Mutating a nanobody against holo-[acyl-carrier-protein] synthase

The target is holo-[acyl-carrier-protein] synthase from a Clostridiaceae bacterium.

Target sequence: MKVYTGTDIVQVSRIKNAIMTSKESFLDKVYTKKEQDYCNSKRAHMYESYAARFAVKEAVSKALGTGIGSDVGLLDVEVVNGERGKPNLILRGKAMELYNSLNIFSSDISISHTSENAIAFVVMIGE

Starting nanobody, numbered sequentially along the chain: QVQLQESGGGLVQAGGSLRLSCAASGSFYRIERSGWYRQAPGKEREFVATITSGGSTKYADSVKGRFTISRDNAKNTVYLQMNSLKPEDTAVYYCAVIVRLSPNSTILYEYWGQGTQVTVSS

Predicted complex (target, then binder):
């Protein structure tokens, strides 16, 4: 039994500045349309929501052992909200292939934030 | 771990109907969402319809009112009833499912079928 973990802390202002500077160029490179629609619906907390999702993507890539790059892209990890707003993740592309290759059978995430920072923690359990 | 088998495609005249099926097999806890997508030659794959585990459905505007997505949870099968078919509906139709492999997993998997051809002649 092996345990894989990843964590990331993201400054909300860093994400806000990237969005304000690069707009759709940054948004479309990092977030799916569904993620953008969800974050935009948060209005006053929009940038906290974007920062939290960025932290999740980074944390997942660290748990997979690669970081963001050729094996795990930012769009390969999509945060989706289930019933009552509970977050789930959809893995695609090379991230999904790598995840499957590790024989992971259980996983969870935790997200927390303040007005200034967002943190994500990912745990994966495999054989 | 999860295999999808589409069926029900074929050749049909305009105005006709077809019913597509997609059966999921393998080891998993629950299908969270099932969907149909299509790709015509030379075009990008486009969304057709989805249904969630809670029964919520969505349709592309181009098929709304003509296509109905449904599921049979006992058979792990999703269906697409396609009525009033048009030549523009000609495409390879793909089933996709989002699954949860264990009850305690937050990470979900997306699986795709190999596709089934639907051809609507005028």
């Amino acid at each position: 039994m092996k345990v894989y973990t990843g964590t990331d802390i993201v400054q909300v202002s860093r994400i806000k500045n990237a969005i304000m500077t690069s707009k759709e160029s940054f948004l479309d490179k990092v977030y799916t349309k569904k993620e953008q629609d969800y974050c935009n619906s948060k209005r006053a907390h929009m940038y906290e929501s974007y920062a939290a999702r960025f932290a999740v993507k980074e944390a997942v890539s660290k748990a997979l052992g690669t970081g963001i790059g050729s094996d795990v892209g930012l769009l390969d990890v999509e945060v989706v909200n289930g019933e009552r707003g509970k977050p789930n993740l959809i893995l695609r592309g090379k991230a999904m292939e790598l995840y499957n290759s590790l024989n992971i059978f259980s996983s969870d995430i935790s997200i927390s934030h303040t007005s200034e920072n967002a943190i994500a923690f990912v745990v994966m359990i495999g054989e | 771990q999860v295999q999808l088998q589409e069926s029900g495609g074929g050749l049909v005249q305009a105005g006709g109907s077809l019913r597509l099926s997609c059966a999921a097999s393998g080891s998993f806890y629950r299908i969270e969402r099932s969907g149909w997508y299509r790709q015509a030659p030379g075009k990008e794959r486009e969304f057709v319809a989805t249904i969630t585990s809670g029964g919520s459905t969505k349709y592309a505007d181009s098929v709304k009112g003509r296509f109905t997505i449904s599921r049979d949870n006992a058979k792990n099968t999703v269906y697409l009833q396609m009525n009033s078919l048009k030549p523009e509906d000609t495409a390879v139709y793909y089933c996709a499912v989002i699954v949860r492999l264990s009850p305690n997993s937050t990470i979900l998997y997306e699986y795709w079928g190999q596709g089934t051809q639907v051809t609507v002649s005028s």

Every structure and every effect on binding described here is a computer model's prediction, and none was measured.

The first step was S105T, in the nanobody's CDR3 loop. Ser105 had no dependable contacts, since the starting design could not be placed on the target with confidence. Predicted affinity rose sharply, and this variant became the running best. Thr105 hydrogen-bonded to the target's Tyr99 and Ser107. Threonine keeps serine's hydroxyl but has a branched side chain, which may have steadied the loop in an extended shape.

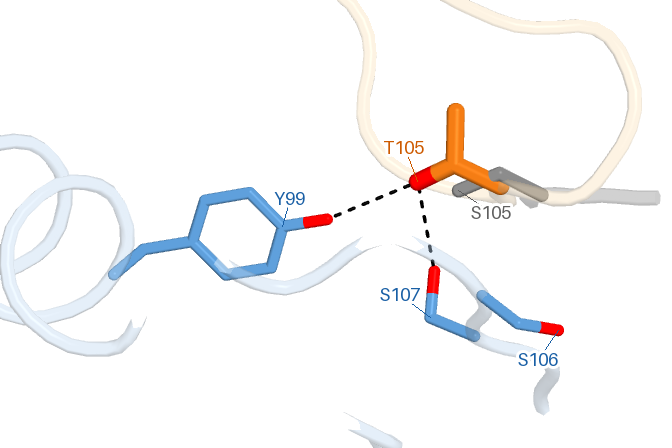
S105T near target Tyr99, Ser106 and Ser107, with the old side chain in gray, the new one in orange and target residues in blue. Dashes in these pictures mark polar contacts in a single prediction; only those that persist from model to model count as bonds in the text.

Next came T106L, one position along. Thr106 lay against the target's Ser107 and Asp108 and hydrogen-bonded to Ser107 and to the backbones of Pro87 and Leu89. The mutation was predicted to weaken binding and was dropped. Leucine touched target Asp108 and Ile109, but lost the bond to Pro87 and a backbone bond to Ser107. A purely hydrophobic side chain probably suited this partly polar spot less well.

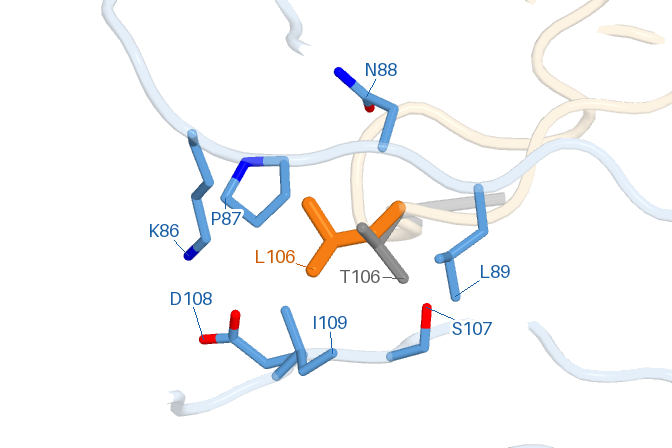
T106L beside target Pro87, Leu89, Ser107, Asp108 and Ile109.

The third step combined N104F and Y109V, both in CDR3. Asn104 rested on the target's Ser106 and used its backbone to bond with Ser106 and Ser107, while Tyr109 touched target Met96 and hydrogen-bonded to Asn100. Predicted affinity hardly moved, and neither mutation was kept. Phe104 made the same contacts as asparagine, and Val109 traded the Asn100 bond for contact with target Tyr99. Gains and losses may have cancelled.

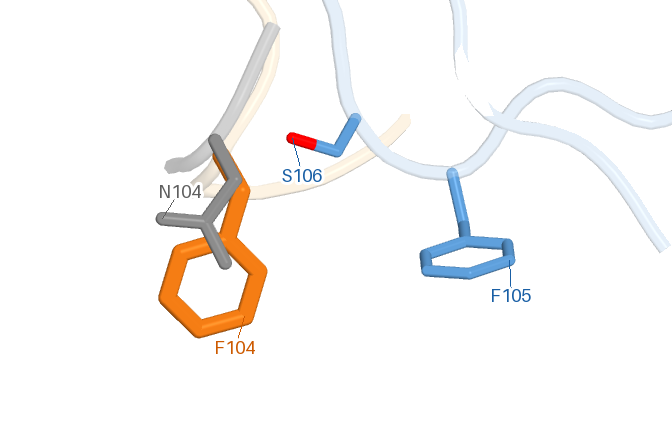
N104F next to target Phe105 and Ser106.

N104F was then paired with L108M. The nanobody's Asn104 had its contacts with target Ser106 and Ser107, while Leu108 leaned on target Asn88 and paired its backbone with Leu89. Together the mutations were predicted to weaken binding greatly, and both were discarded. The nanobody no longer had a reliable position on the target, leaving no contacts to show which change was responsible.

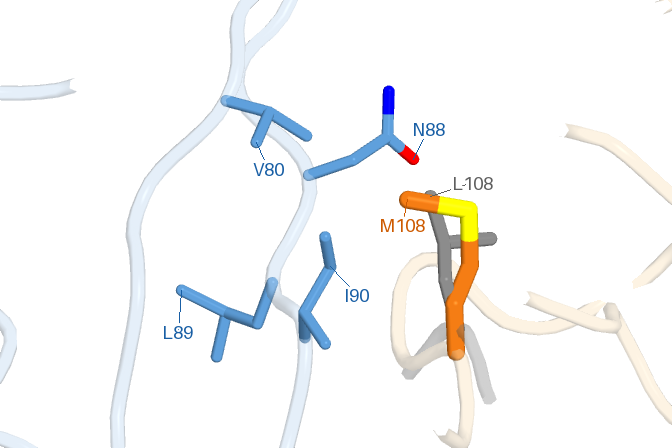
L108M among target Val80, Asn88, Leu89 and Ile90.

The fifth step joined L101N with Y109V. In CDR3, Leu101 had no consistent partner, and Tyr109 reached the target's Met96 and Asn100. A large rise in predicted affinity made this the running best, with both mutations added to S105T. Val109 settled against Met96 and Tyr99 in a target helix, and Asn101 hydrogen-bonded to neighboring Asn100. The pair plausibly divided the work, with valine covering the hydrophobic patch and asparagine replacing tyrosine's polar bond, though neither can be credited alone.

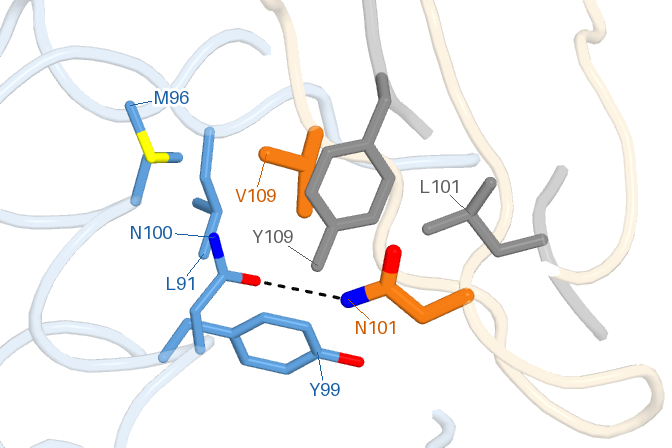
Y109V and L101N with target Leu91, Met96, Tyr99 and Asn100.

I98F put an aromatic ring near the start of CDR3, where Ile98 touched the target's Ile90. Predicted affinity fell, so isoleucine stayed. Phenylalanine still reached Ile90, but the nanobody's Asn104 and Thr106 lost backbone bonds to target Ser106 and Leu89, respectively. The larger ring may have nudged the loop out of alignment.

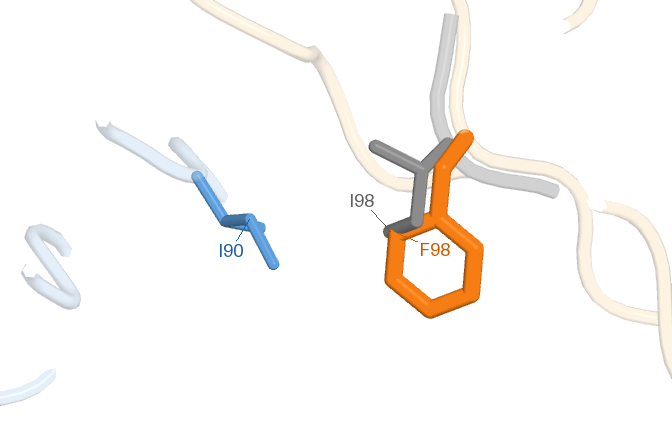
I98F beside target Ile90.

The seventh step introduced two tryptophans into CDR3, S102W and V109W. Ser102 had sat against the target's Phe105, and Val109 against Met96 and Tyr99. The modelled binding was much weaker, and the pair was rejected. No trustworthy arrangement of the complex remained. Crowding is a reasonable guess, although it could have arisen at either site.

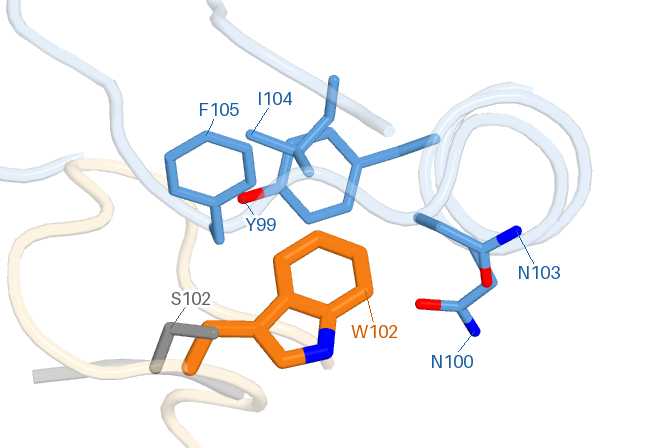
S102W, laid onto the earlier design's pose, near target Tyr99, Asn100, Ile104 and Phe105.

N104F was then tested by itself. In the running best, Asn104 held the target's Ser106 and Ser107 through backbone hydrogen bonds. The mutation was predicted to weaken binding and was not adopted. Phe104 kept those bonds and added contact with Ser106, so the contacts do not explain the decline. Asparagine may simply accommodate this bend in the loop more easily.

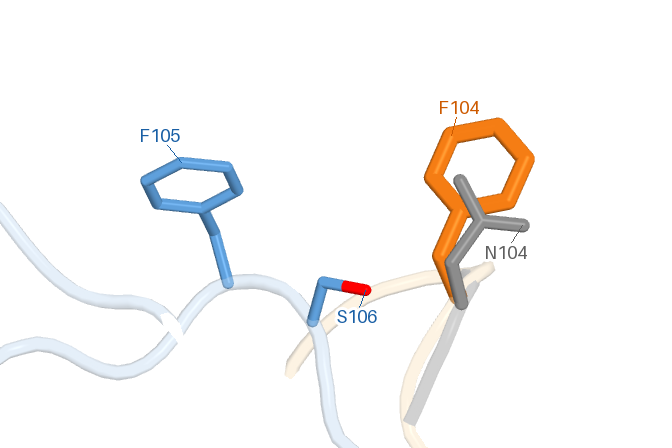
N104F alongside target Phe105 and Ser106.

Y111T shortened a residue at the far end of CDR3, where Tyr111 hydrogen-bonded to the target's Asn100. Predicted affinity stayed about level, and the running best was unchanged. Thr111 made no lasting contact with the target. The tyrosine's bond therefore seemed dispensable, perhaps because the nanobody's Asn101 already engaged the same residue.

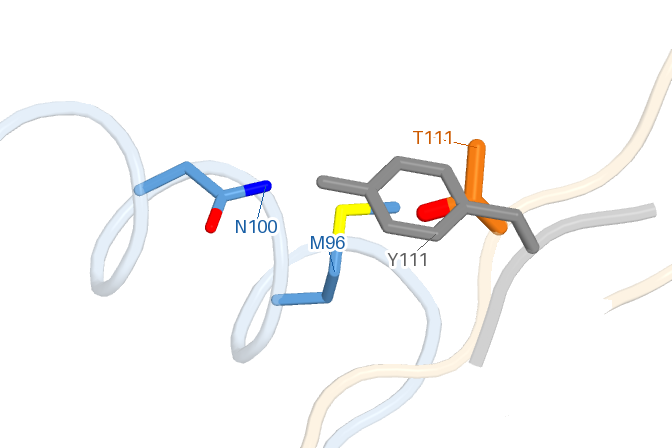
Y111T near target Met96 and Asn100.

The tenth step, T106V, swapped a hydroxyl for a methyl group. Thr106 now touched the target's Asn88 and hydrogen-bonded to Asp108 and Ser107, as well as pairing with Leu89. Predicted affinity dropped, and threonine remained. Valine sat against target Asp108 and Ile109, but the bond to Asp108 and some bonds to Ser107 disappeared. Since the two side chains are similar in shape, the missing hydroxyl was the likely cause.

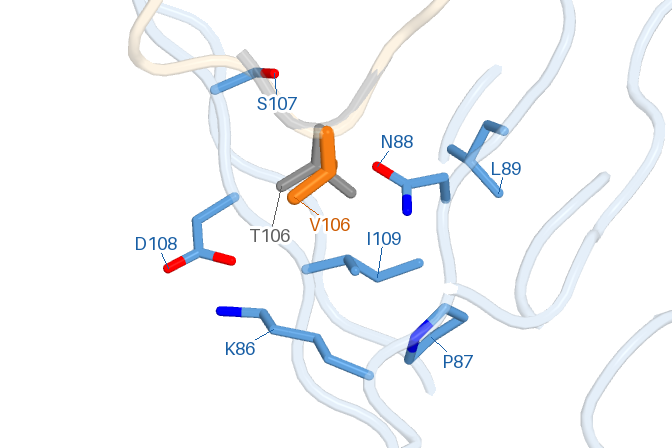
T106V with target Asn88, Leu89, Ser107, Asp108 and Ile109.

N101D placed a negative charge where the nanobody's Asn101 hydrogen-bonded to the target's Asn100. It was predicted to weaken binding severely and was set aside. Asp101 only grazed target Tyr99 and Asn100, and the bond was gone. Aspartate cannot donate a side-chain hydrogen bond as asparagine can, and its charge may have been costly to shield from water.

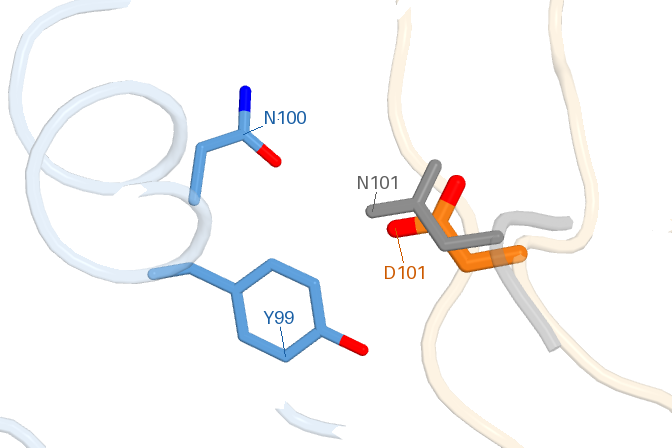
N101D facing target Tyr99 and Asn100.

E110Q removed a charge from CDR3. Glu110 lay along the target's Arg92, forming a salt bridge with it, and paired its backbone with Leu91. Predicted affinity fell, so glutamate was retained. Glutamine preserved the backbone pairing and hydrogen-bonded to Arg92, but a neutral bond apparently could not replace the attraction between opposite charges.

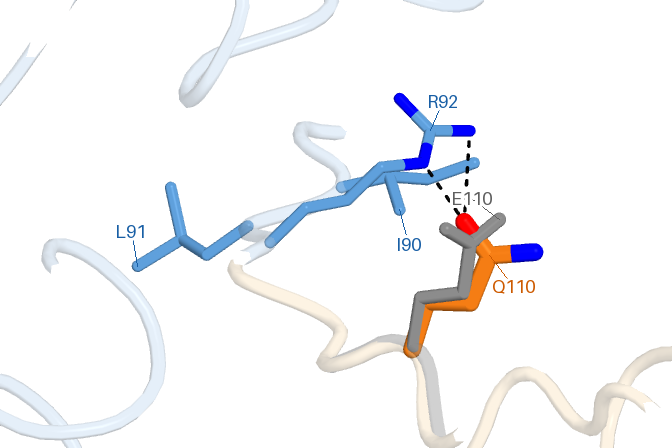
E110Q beside target Ile90, Leu91 and Arg92.

The thirteenth step was L108I. The nanobody's Leu108 touched the target's Ile90 and formed backbone bonds with Leu89 and Leu91, in the manner of adjacent beta strands. The change was predicted to weaken binding and went no further. Ile108 kept all of these contacts, which leaves the result without a clear explanation. Branching closer to the backbone may have made the fit less comfortable.

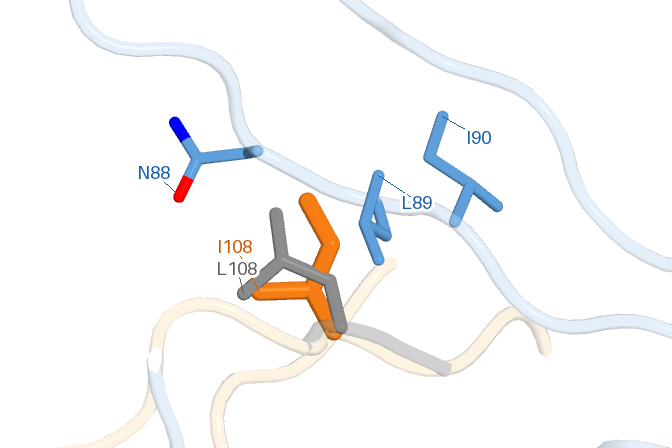
L108I against target Asn88, Leu89 and Ile90.

L108M altered the same leucine, with its contact to target Ile90 and its backbone bonds to Leu89 and Leu91. Predicted affinity rose, and the mutation joined the running best. Met108 kept the backbone pairing while its side chain lay against target Asn88 and Leu89. A flexible, unbranched chain may follow this strand's surface better. The same mutation had accompanied a large predicted loss when paired with N104F in an earlier design, so its setting evidently mattered.

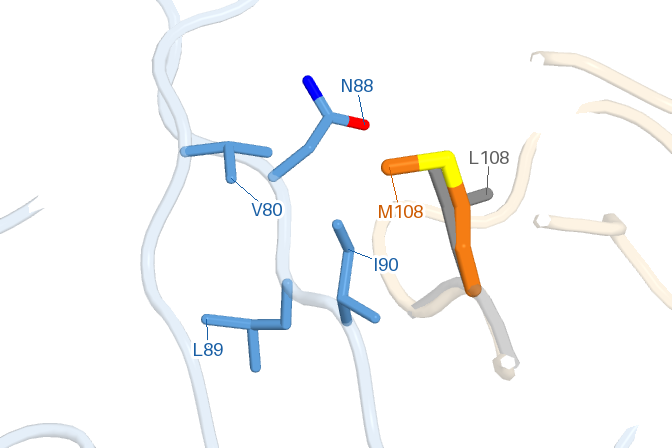
L108M next to target Val80, Asn88, Leu89 and Ile90.

T57I and T106V were then made together. Thr57, in CDR2, had no regular target contact, while Thr106 touched target Asn88 and Ile109 and bonded to Leu89, Ser107 and Asp108. The pair left predicted affinity essentially unchanged and was not carried forward. Ile57 found no partner, and Val106 again lost the Asp108 bond. The nanobody's Ser102, Thr105 and Met108 gained contacts that may have compensated, though the role of T57I was unclear.

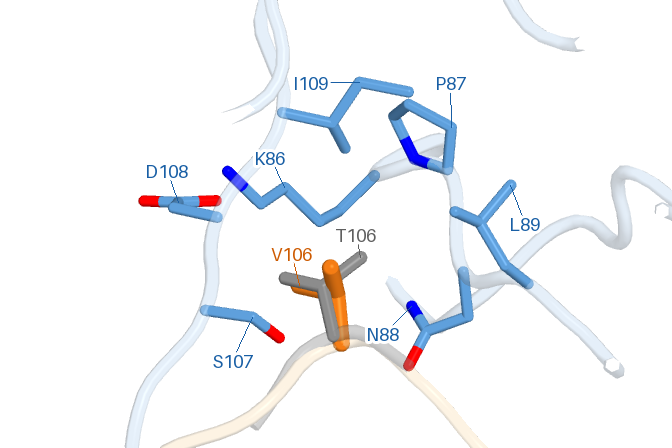
T106V among target Asn88, Leu89, Ser107, Asp108 and Ile109.

The sixteenth step coupled G54S with N104F. Gly54 in CDR2 had no stable contact, and Asn104 now only brushed the target's Ser107. Predicted binding weakened, and both were dropped. Ser54 remained uninvolved, while Phe104 touched target Ser106 and made backbone bonds to it and Ser107. Meanwhile the nanobody's Thr106 lost bonds to target Asp108 and the Ser107 backbone. That exchange may have been unfavorable, although an effect of G54S cannot be excluded.

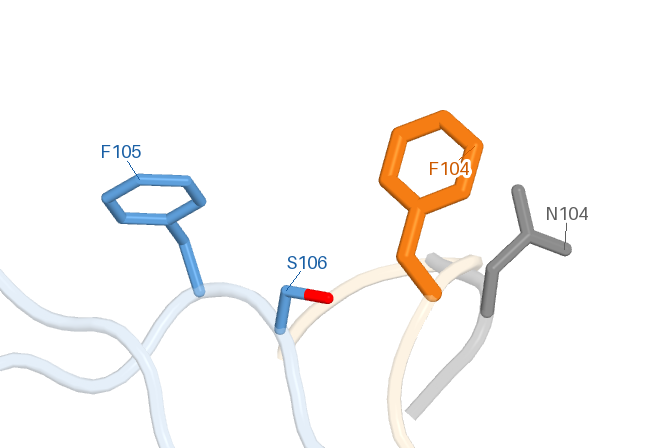
N104F by target Phe105 and Ser106.

R33I and E110L replaced two charged residues. Arg33 in CDR1 sat near the target's similarly charged Lys34 and Arg92, while Glu110 formed its salt bridge with Arg92. Predicted affinity declined, and the running best stood. Ile33 had no persistent contact, and Leu110 still touched Arg92 and paired with target Leu91. As E110Q had suggested, the salt bridge probably mattered, here outweighing any relief from repulsion.

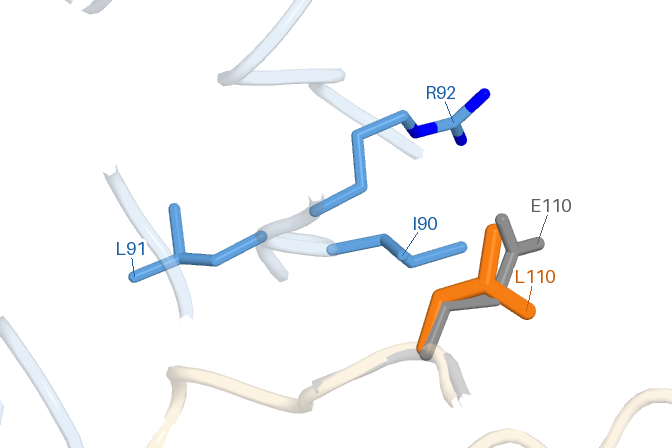
E110L with target Ile90, Leu91 and Arg92.

T106H brought a polar ring to the position where Thr106 touched target Asn88 and Ile109 and bonded to Leu89, Ser107 and Asp108. There was no appreciable change in predicted affinity, and threonine was kept. His106 lost the Asp108 bond but lay against target Lys86 and Asn88, while the nanobody's Thr105 gained bonds to target Tyr99 and Ser107. These alternatives may have made up the difference.

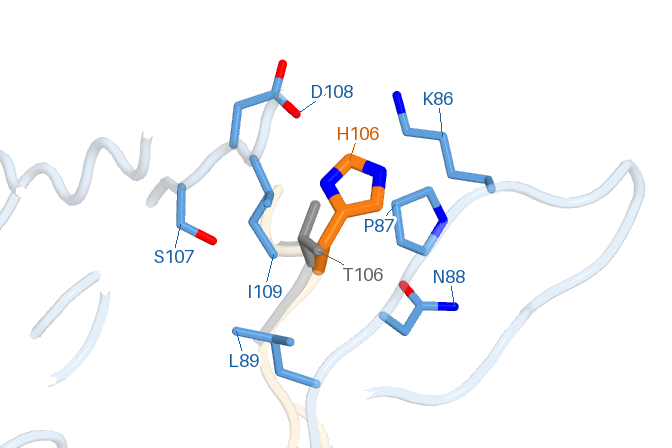
T106H near target Lys86, Asn88, Leu89, Ser107 and Asp108.

The best design overall came from the fourteenth step and carried L101N, S105T, L108M and Y109V. It had a confidently modelled interface and was predicted to bind far more strongly than the starting nanobody.

Final sequence: QVQLQESGGGLVQAGGSLRLSCAASGSFYRIERSGWYRQAPGKEREFVATITSGGSTKYADSVKGRFTISRDNAKNTVYLQMNSLKPEDTAVYYCAVIVRNSPNTTIMVEYWGQGTQVTVSS

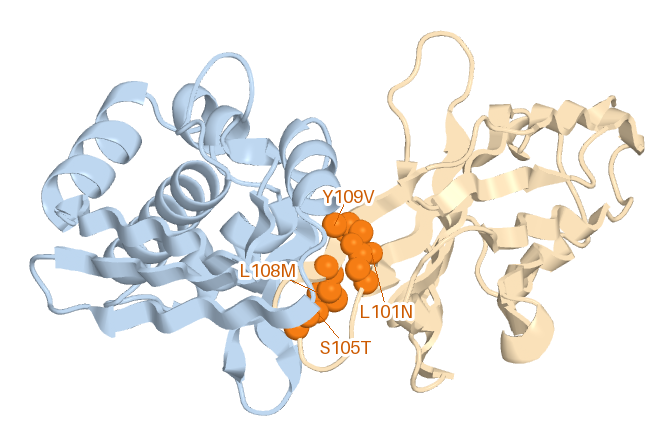
The final complex, with the target in pale blue, the nanobody in pale orange and side chains that differ from the start as orange spheres.

For this target, the predictions favor an extended CDR3 whose backbone, at nanobody positions 106, 108 and 110, pairs with target Leu89, Leu91 and Ser107. Between these bonds they favor hydrophobic side chains. The nanobody's Ile107, which was never varied, meets target Leu89, Leu91, Tyr99, Ser107 and Met124, and Val109 covers Met96 and Tyr99. Methionine at 108 was preferred to leucine or isoleucine, and isoleucine at 98 to phenylalanine.

Around that core, the predictions favor specific polar groups on the nanobody: threonine at 105, a neutral amide at 101 for target Asn100, and a negative charge at 110 for target Arg92. Threonine at 106 can bond to target Asp108, although histidine did about as well, and the tyrosine at 111 appears optional. They argue against aspartate at 101, uncharged residues at 110, phenylalanine at 104 and tryptophans at 102 and 109 together. Leucine or valine at 106 offered no advantage and, as single mutations, each lowered predicted affinity.